Reading an antibody interface on a carrier-domain surface

One serine gives this target its character: it sits in a GGDS motif, the place where carrier domains hold their phosphopantetheine arm. The target is linear gramicidin synthase subunit B, from Actinomycetes, and the sequence shown may be one domain of it. The binder is an antibody Fv, a heavy-chain and a light-chain variable domain, with residues numbered sequentially along each chain as shown.

Target sequence: MIRGPAWFRRRRLERELTEVWCAVLRRERIGRTDRFADLGGDSIAAVRIVNALADRLGTDLSVRVLLETQTVAGMAERVLAPGDGEAGP

Starting binder: VH: EVKLVESGGGLVKLGGSLKLSCAASGFTFSDYNMSWVRQTPEKRLELVAAIRYSGGTTYYPDTVKGLFTISRDNAKNTLYLQMSRLKSEDTALYYCTRPIDEEFAPNYLAYWGQGTSVTVSS VL: DIVLTQSTSSLSASLGDRVTITCRASQDLYSFLSWYQQRPDGTVKLLIYYASSLESGVPSRFSGSGSGTDYSLTITNLEQEDIATYFCQQAGSLIVFTFGGGTKLEIK

Modelled complex:
């Protein structure tokens, strides 16, 4: 997992998320508040992003976290919120 | 043809241990996430353990966390479930499962074994 | 945790009938839902994935529908071999999933 103070962990996580989103969505740049749907994201892309993140971060993520939060910033916030970031197993 | 064959079930006393095996064939085992699903006497289906294709990431529900261990031997095409400190509520039919091939649907369980029965008695 | 509720635990119907089995989720599933048939001998078969996609080898009289929190499995022209218990399952992540309580279908 990402280590350090909360602000460093969030910035590091957002960088990791942005890199994966860019790779899957085939974009050179994605802003932290750009919406997944507006970037052309669909359910296939969402699964690919979550799968790539699971490998990078060593953790399982729900596709629902991405689809509910729609943004890199929102996804990072949900991931870093222990116990509250997932709706189910 | 994809085939999953579970074994190692049986009768075990409260607090005992048991190791289940699932022999896989007909596909490249090391490419797939695998899971153990149990069916209770009340006929409810529950995920009890899952493991990613590499063996690096595992999942357990809180009910068995710290008690069950899923592992895989990709060289032997075999999935394992080590169960410890067994309770009466662990009595169930245990299935080995593999998802469909579709890249966006890893949790859709296209292949199930026949199941191996575990009965925990006092 | 996502809870899946199959409000009907047992259902009786006649050969040739059209039956609908429902599954309600505690949260939006974004169509990440599957349906399984468990025959009386215990064999389990995937019928429907991604809410409405028919798995290979499954008869076209089976269909899935729904979105959001409400999903259905429909069987038309009911046949004797359709006697089984039907489960919905949510696929919320790559390795974590939960099941509904099941609906047992019997032929009158």

The structures and outcomes here all come from a computational model; they are plausible predictions, and no experiment has checked them.

The serine is target S43. Around it the binder meets a helix face with V47, R48, N51 and D55, a loop running from G58 to S62, and a second helical stretch with V63, R64, L67 and E68. In the starting model, heavy-chain R52 forms a salt bridge with target D55, light-chain Y30 lies against target R64, L67 and E68, and light-chain L94 rests on target V50 and N51. Each step below tries one or more replacements on the incumbent, the best design so far.

If heavy-chain Y53P + T57N and light-chain Q90E + L94S is tested, it should come out ahead of the starting design, by prediction. In CDR-H2, Y53 gives up a hydrogen bond to target D55 and P53 touches nothing steadily, while N57 gains hydrogen bonds to D55 where T57 only grazed G58. In CDR-L3, position 90 has no steady contact before or after. L94 leaves its nonpolar contact with V50, and S94 bonds with D60 and L61 while still touching N51. A small polar side chain probably suits that loop better, but the whole pose shifts and four replacements arrive together, so none can claim the credit. This design becomes the incumbent.

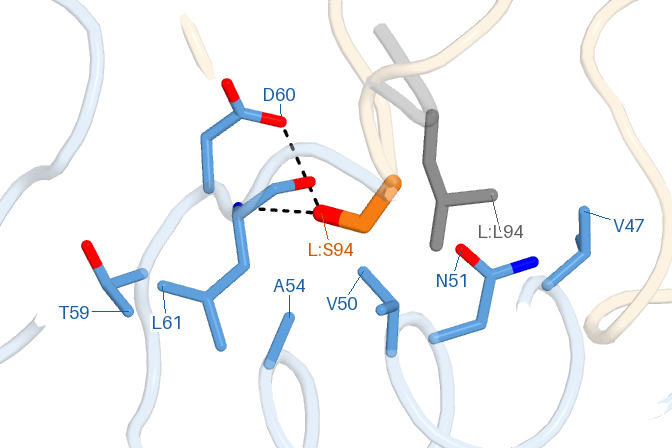
Light-chain L94S, with the old side chain in gray, the new one in orange and target residues V47, V50, N51, A54, T59, D60 and L61 in blue. Dashes in these pictures mark polar contacts in a single prediction; the text follows the consensus of the predictions, so the two can differ.

Summary for heavy-chain S54D + light-chain I95P: a large setback, as modelled. S54, in CDR-H2, has no steady contact, and I95, in CDR-L3, makes a hydrogen bond to target D60 through its backbone. With both replaced, the model cannot settle on a placement. D54 adds negative charge beside R52 and N57, which both engage the acidic D55, and that may hurt; the share due to P95 is unknown. The incumbent stays.

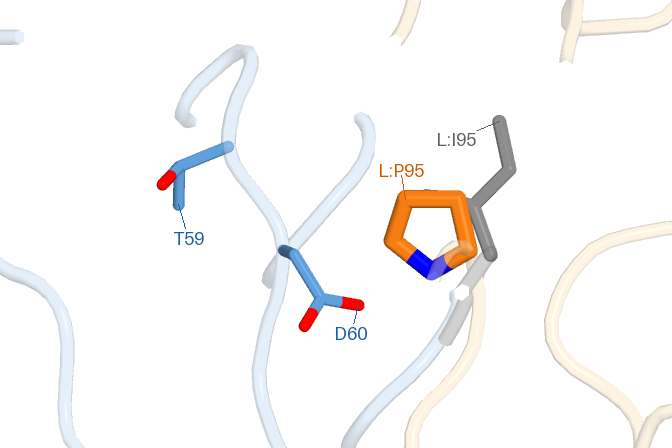
Light-chain I95P near target T59 and D60, with the variant laid onto the earlier design's pose.

Think of light-chain Y30W + S93R as a severe downgrade to binding, at least in prediction. Y30, in CDR-L1, lies against target R64, L67 and E68; S93, in CDR-L3, only brushes N51 and the D60 to S62 loop. The variant gives no dependable pose. Both new side chains are larger than the old, so crowding is a fair guess, though the pair cannot be separated. The incumbent is unchanged.

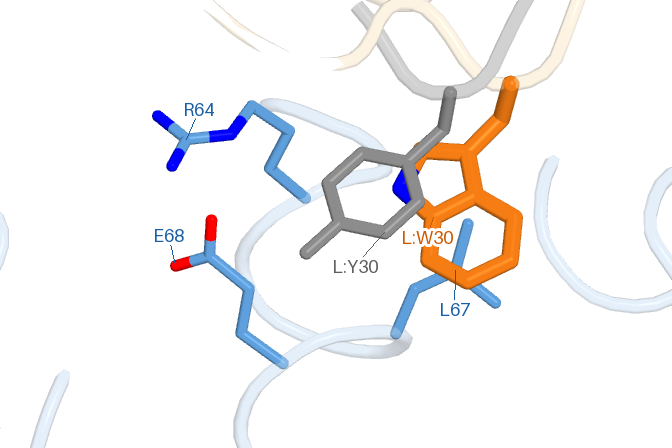
Light-chain Y30W near target R64, L67 and E68.

If heavy-chain F104Q is tested, it should come out far behind the incumbent, the model suggests. F104, in CDR-H3, packs against target R48, N51 and A52, and its backbone bonds to N51. Q104 leaves the complex without a trustworthy placement. The likely loss is the nonpolar aromatic surface, which a polar amide does not replace. F104 is kept.

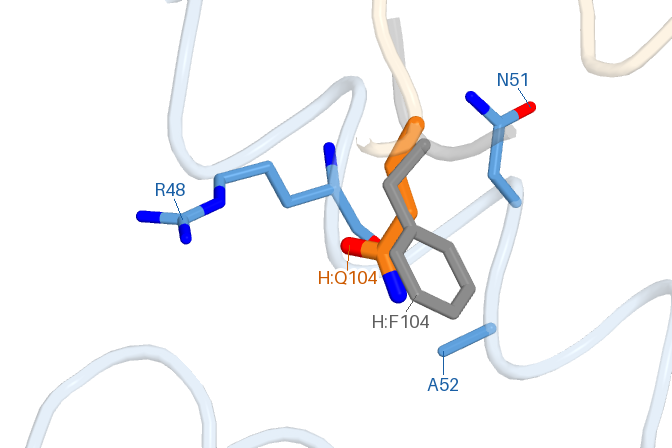
Heavy-chain F104Q near target R48, N51 and A52.

Summary for heavy-chain F104Y + light-chain L29V + G92F + I95L: predicted to be a large setback. F104 has the packing just described, L29 in CDR-L1 has no steady contact, and in CDR-L3 the backbones of G92 and I95 bond to target V63 and D60 respectively. None of these contacts can be followed into the variant, whose pose is unreliable. With four replacements at once, the contacts do not say which one does the damage. The incumbent stands.

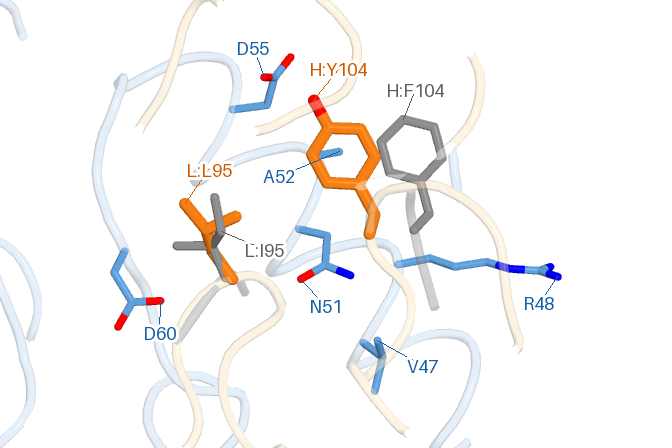
Heavy-chain F104Y and light-chain I95L near target V47, R48, N51, A52, D55 and D60, with the variant laid onto the earlier design's pose.

Think of light-chain S94L as a marked downgrade to binding, on the computed evidence. S94 touches target N51 and hydrogen-bonds with D60 and L61, through both its side chain and its backbone. L94 brings back the starting residue, now in a shifted pose, and the model finds no firm arrangement for it. Leucine cannot make the side-chain hydrogen bonds, which probably matters here. S94 remains.

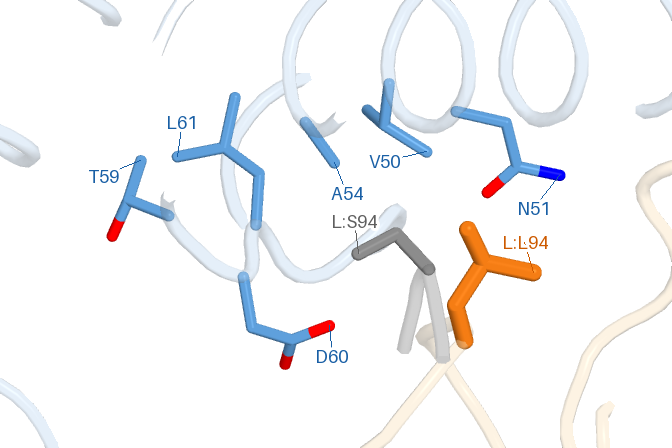
Light-chain S94L near target V50, N51, A54, T59, D60 and L61.

If heavy-chain R52T + F104E is tested, it should come out far behind the incumbent, according to the model. R52, in CDR-H2, packs on target D55 and forms a salt bridge with it; F104 holds its place against R48, N51 and A52. Afterward no pose is reliable. T52 has no charge to pair with D55, a plausible cause, but F104E changes at the same time and the blame cannot be divided. Neither replacement is carried forward.

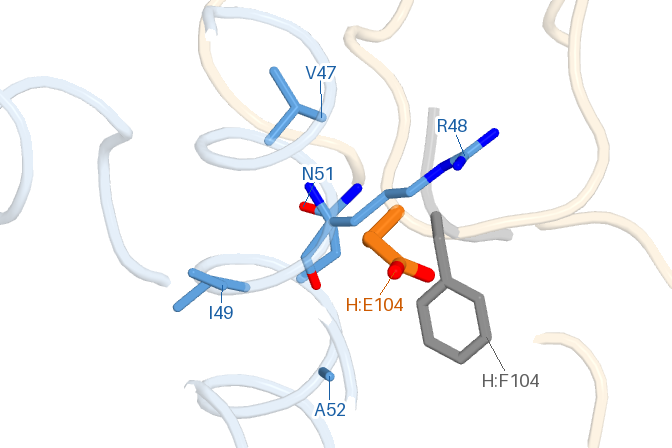
Heavy-chain F104E near target V47, R48, I49, N51 and A52, with the variant laid onto the earlier design's pose.

Summary for light-chain G92F: a large setback, in the model's estimate. G92, in CDR-L3, meets target V63 backbone to backbone. F92 puts a bulky ring where there was no side chain, and the predicted placement falls apart. Size is the likely problem, and this time no other replacement clouds the result. G92 stays in the incumbent.

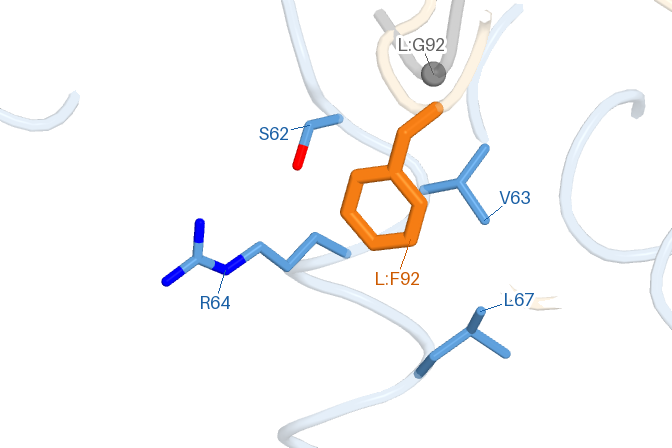
Light-chain G92F near target S62, V63, R64 and L67.

Think of heavy-chain E103F as a steep downgrade to binding, as predicted. E103, in CDR-H3, sits close to target D55, and two like charges should repel, so removing one might look attractive. Yet F103 leaves no confident placement. The contacts do not explain this; relieving the repulsion is evidently not enough when the replacement is a large nonpolar ring. E103 is retained.

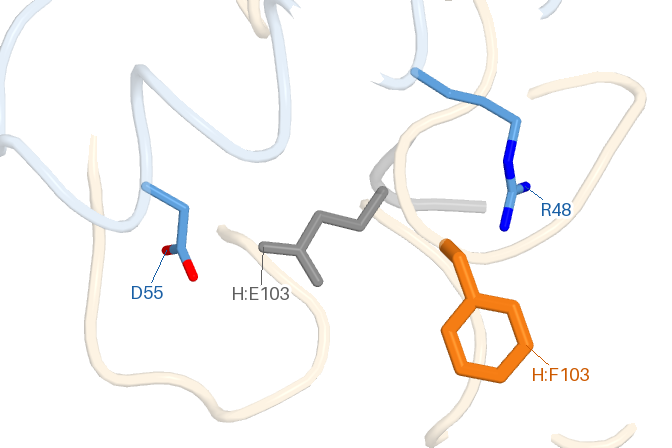
Heavy-chain E103F near target R48 and D55.

If heavy-chain P53K is tested, it should come out ahead of the incumbent, the prediction says. Neither P53 nor K53, in CDR-H2, has a steady target contact, so the benefit is not a direct one that the model shows. The changes lie nearby: E103 leaves its uneasy position by D55 and forms a salt bridge with target R48, and the backbone of light-chain V96 bonds to D60. In exchange, N57 gives up its hydrogen bond to D55 and packs on G58, and F104 no longer packs on N51. The better charge pairing of E103 may account for the gain. K53 enters the new incumbent.

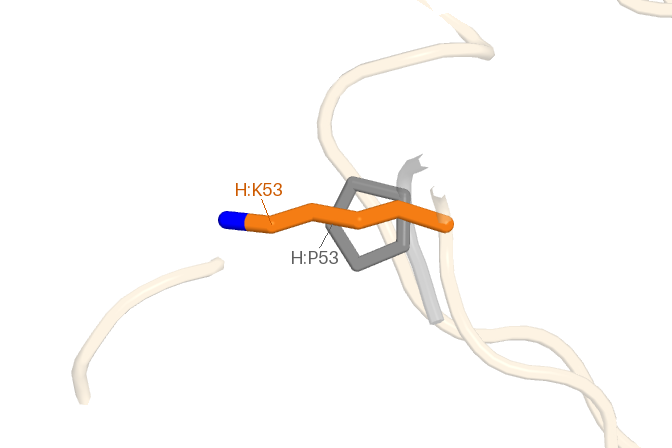
Heavy-chain P53K, with no target residue close enough to be drawn.

Summary for light-chain S94L, now on the K53 design: a large setback, by computation. Here the model does give a pose to inspect. The hydrogen bonds S94 made with target D60 and L61 are gone, and L94 only grazes D60. The neighbors suffer too: I95 and V96 lose their backbone bonds to D60, and V96 loses its packing there. A nonpolar side chain again seems a poor match for this polar loop. The incumbent holds.

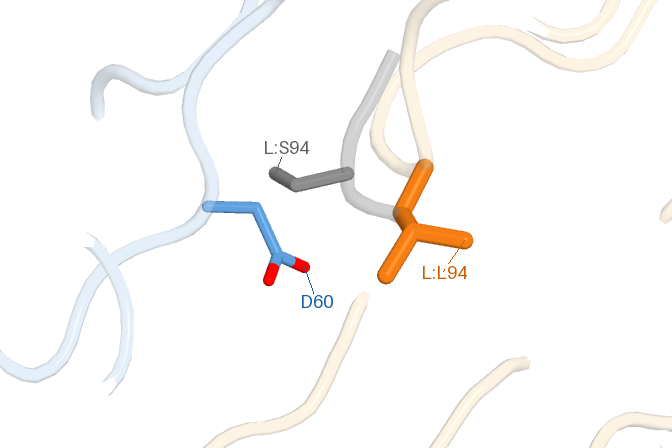
Light-chain S94L near target D60, with the old binder laid onto the new pose.

Think of heavy-chain R52Y + N57S + P106L and light-chain F32S as a major downgrade to binding, if the model is a guide. Before the change, R52 pairs with target D55, N57 packs on G58, P106 lightly touches N51, and F32 in CDR-L1 packs on S43, V47 and V63. Afterward the pose is too uncertain to read. Losing the positive charge opposite D55 is one plausible cause among four replacements. All four are dropped.

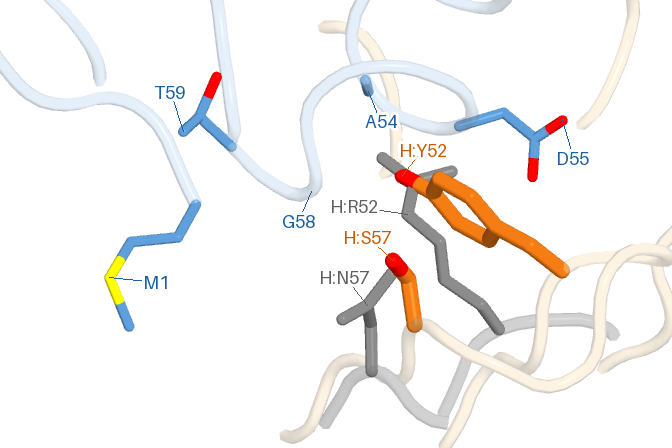
Heavy-chain R52Y and N57S near target M1, A54, D55, G58 and T59.

If light-chain Y30F + I95A is tested, it should come out ahead of the incumbent, in the model's view. F30 keeps the aromatic packing of Y30 on target R64, L67 and E68, without the hydroxyl. A95 gives up the side-chain packing of I95 on D60 but keeps the backbone hydrogen bond. Elsewhere, heavy-chain Y59 now bonds to the backbone of T59 and packs on T59 and D60. The smaller A95 may ease the fit around D60, though the two replacements are not separated. Both join the incumbent.

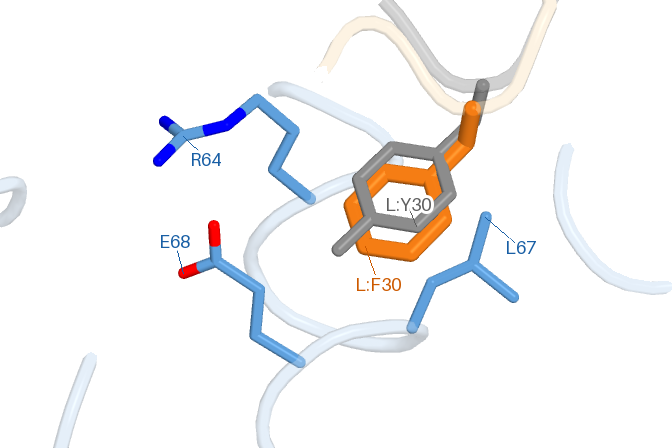
Light-chain Y30F near target R64, L67 and E68.

Summary for heavy-chain E103F + light-chain A95I: a large setback, as the model has it. E103 now has its salt bridge with target R48, and A95 its backbone bond to D60. The variant has no settled pose. F103 cannot pair with R48's charge, a likely loss, while the part played by I95 stays open. The incumbent is kept.

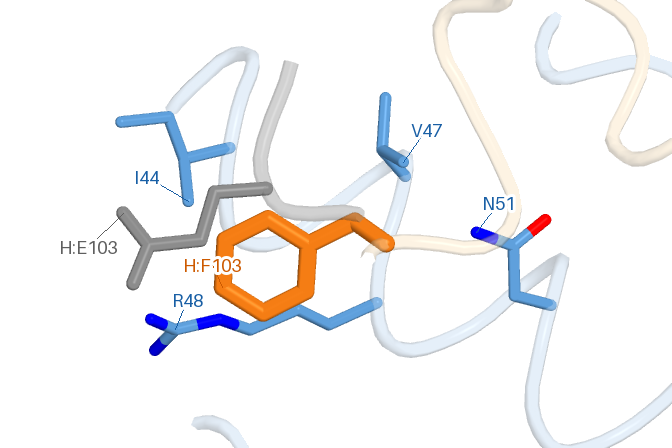
Heavy-chain E103F near target I44, V47, R48 and N51, with the variant laid onto the earlier design's pose.

Think of light-chain S94L, on the current incumbent, as a downgrade to binding, a plain one by prediction rather than a drastic one. L94 keeps the backbone bond to target D60 but loses the side-chain hydrogen bonds and the contacts with N51 and L61. There is some repayment: E90 forms a salt bridge with R64, I2 packs on R64, and S93 bonds to D60. Against that, Q27 and V96 lose packing on R64 and D60, and F32 loses S43. The lost polar contacts probably outweigh the gains. S94 stays.

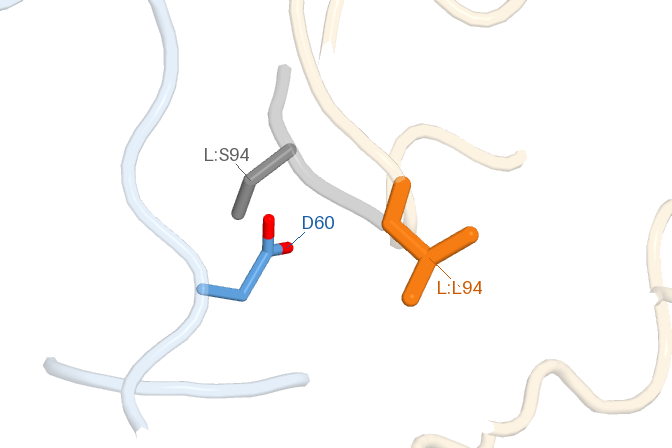
Light-chain S94L near target D60, with the old binder laid onto the new pose.

The best design overall is therefore the one carrying heavy-chain Y53K + T57N and light-chain Y30F + Q90E + L94S + I95A. It is predicted to be far better than the start, with moderate confidence in its interface.

Final binder: VH: EVKLVESGGGLVKLGGSLKLSCAASGFTFSDYNMSWVRQTPEKRLELVAAIRKSGGNTYYPDTVKGLFTISRDNAKNTLYLQMSRLKSEDTALYYCTRPIDEEFAPNYLAYWGQGTSVTVSS VL: DIVLTQSTSSLSASLGDRVTITCRASQDLFSFLSWYQQRPDGTVKLLIYYASSLESGVPSRFSGSGSGTDYSLTITNLEQEDIATYFCQEAGSSAVFTFGGGTKLEIK

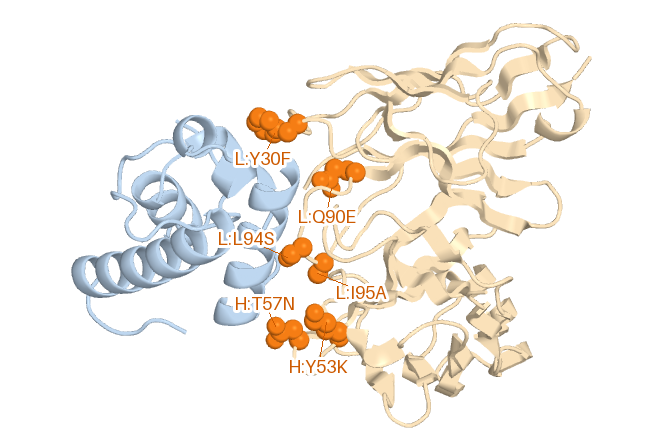
The whole final complex, with the target in pale blue, the binder in pale orange and the side chains that differ from the start as orange spheres.

What this target wants, so far as the predictions go, is matched charge on the heavy-chain side and small, polar or backbone contacts at the loop. They favor a positive residue at heavy-chain 52, facing target D55, and a negative one at 103, facing R48, although R52 was only ever replaced alongside other residues. Heavy-chain 104 favors phenylalanine: glutamine fails alone, and tyrosine and glutamate fail in company. Lysine at 53 helps without a visible contact.

On the light chain, position 94 gives the steadiest lesson: serine is favored over leucine in every background where that swap is made alone, apparently because it can hydrogen-bond around D60 and L61. Position 92 favors glycine over phenylalanine. Position 30 favors a flat aromatic ring against R64, L67 and E68, with phenylalanine in the best design and tryptophan in a failed pair. Position 95 seems to favor something small, such as alanine, that leaves its backbone free to bond D60, but every test there came with other changes. The predictions advise against bulk at 92, nonpolar side chains at 94 and 103, and loss of charge opposite D55.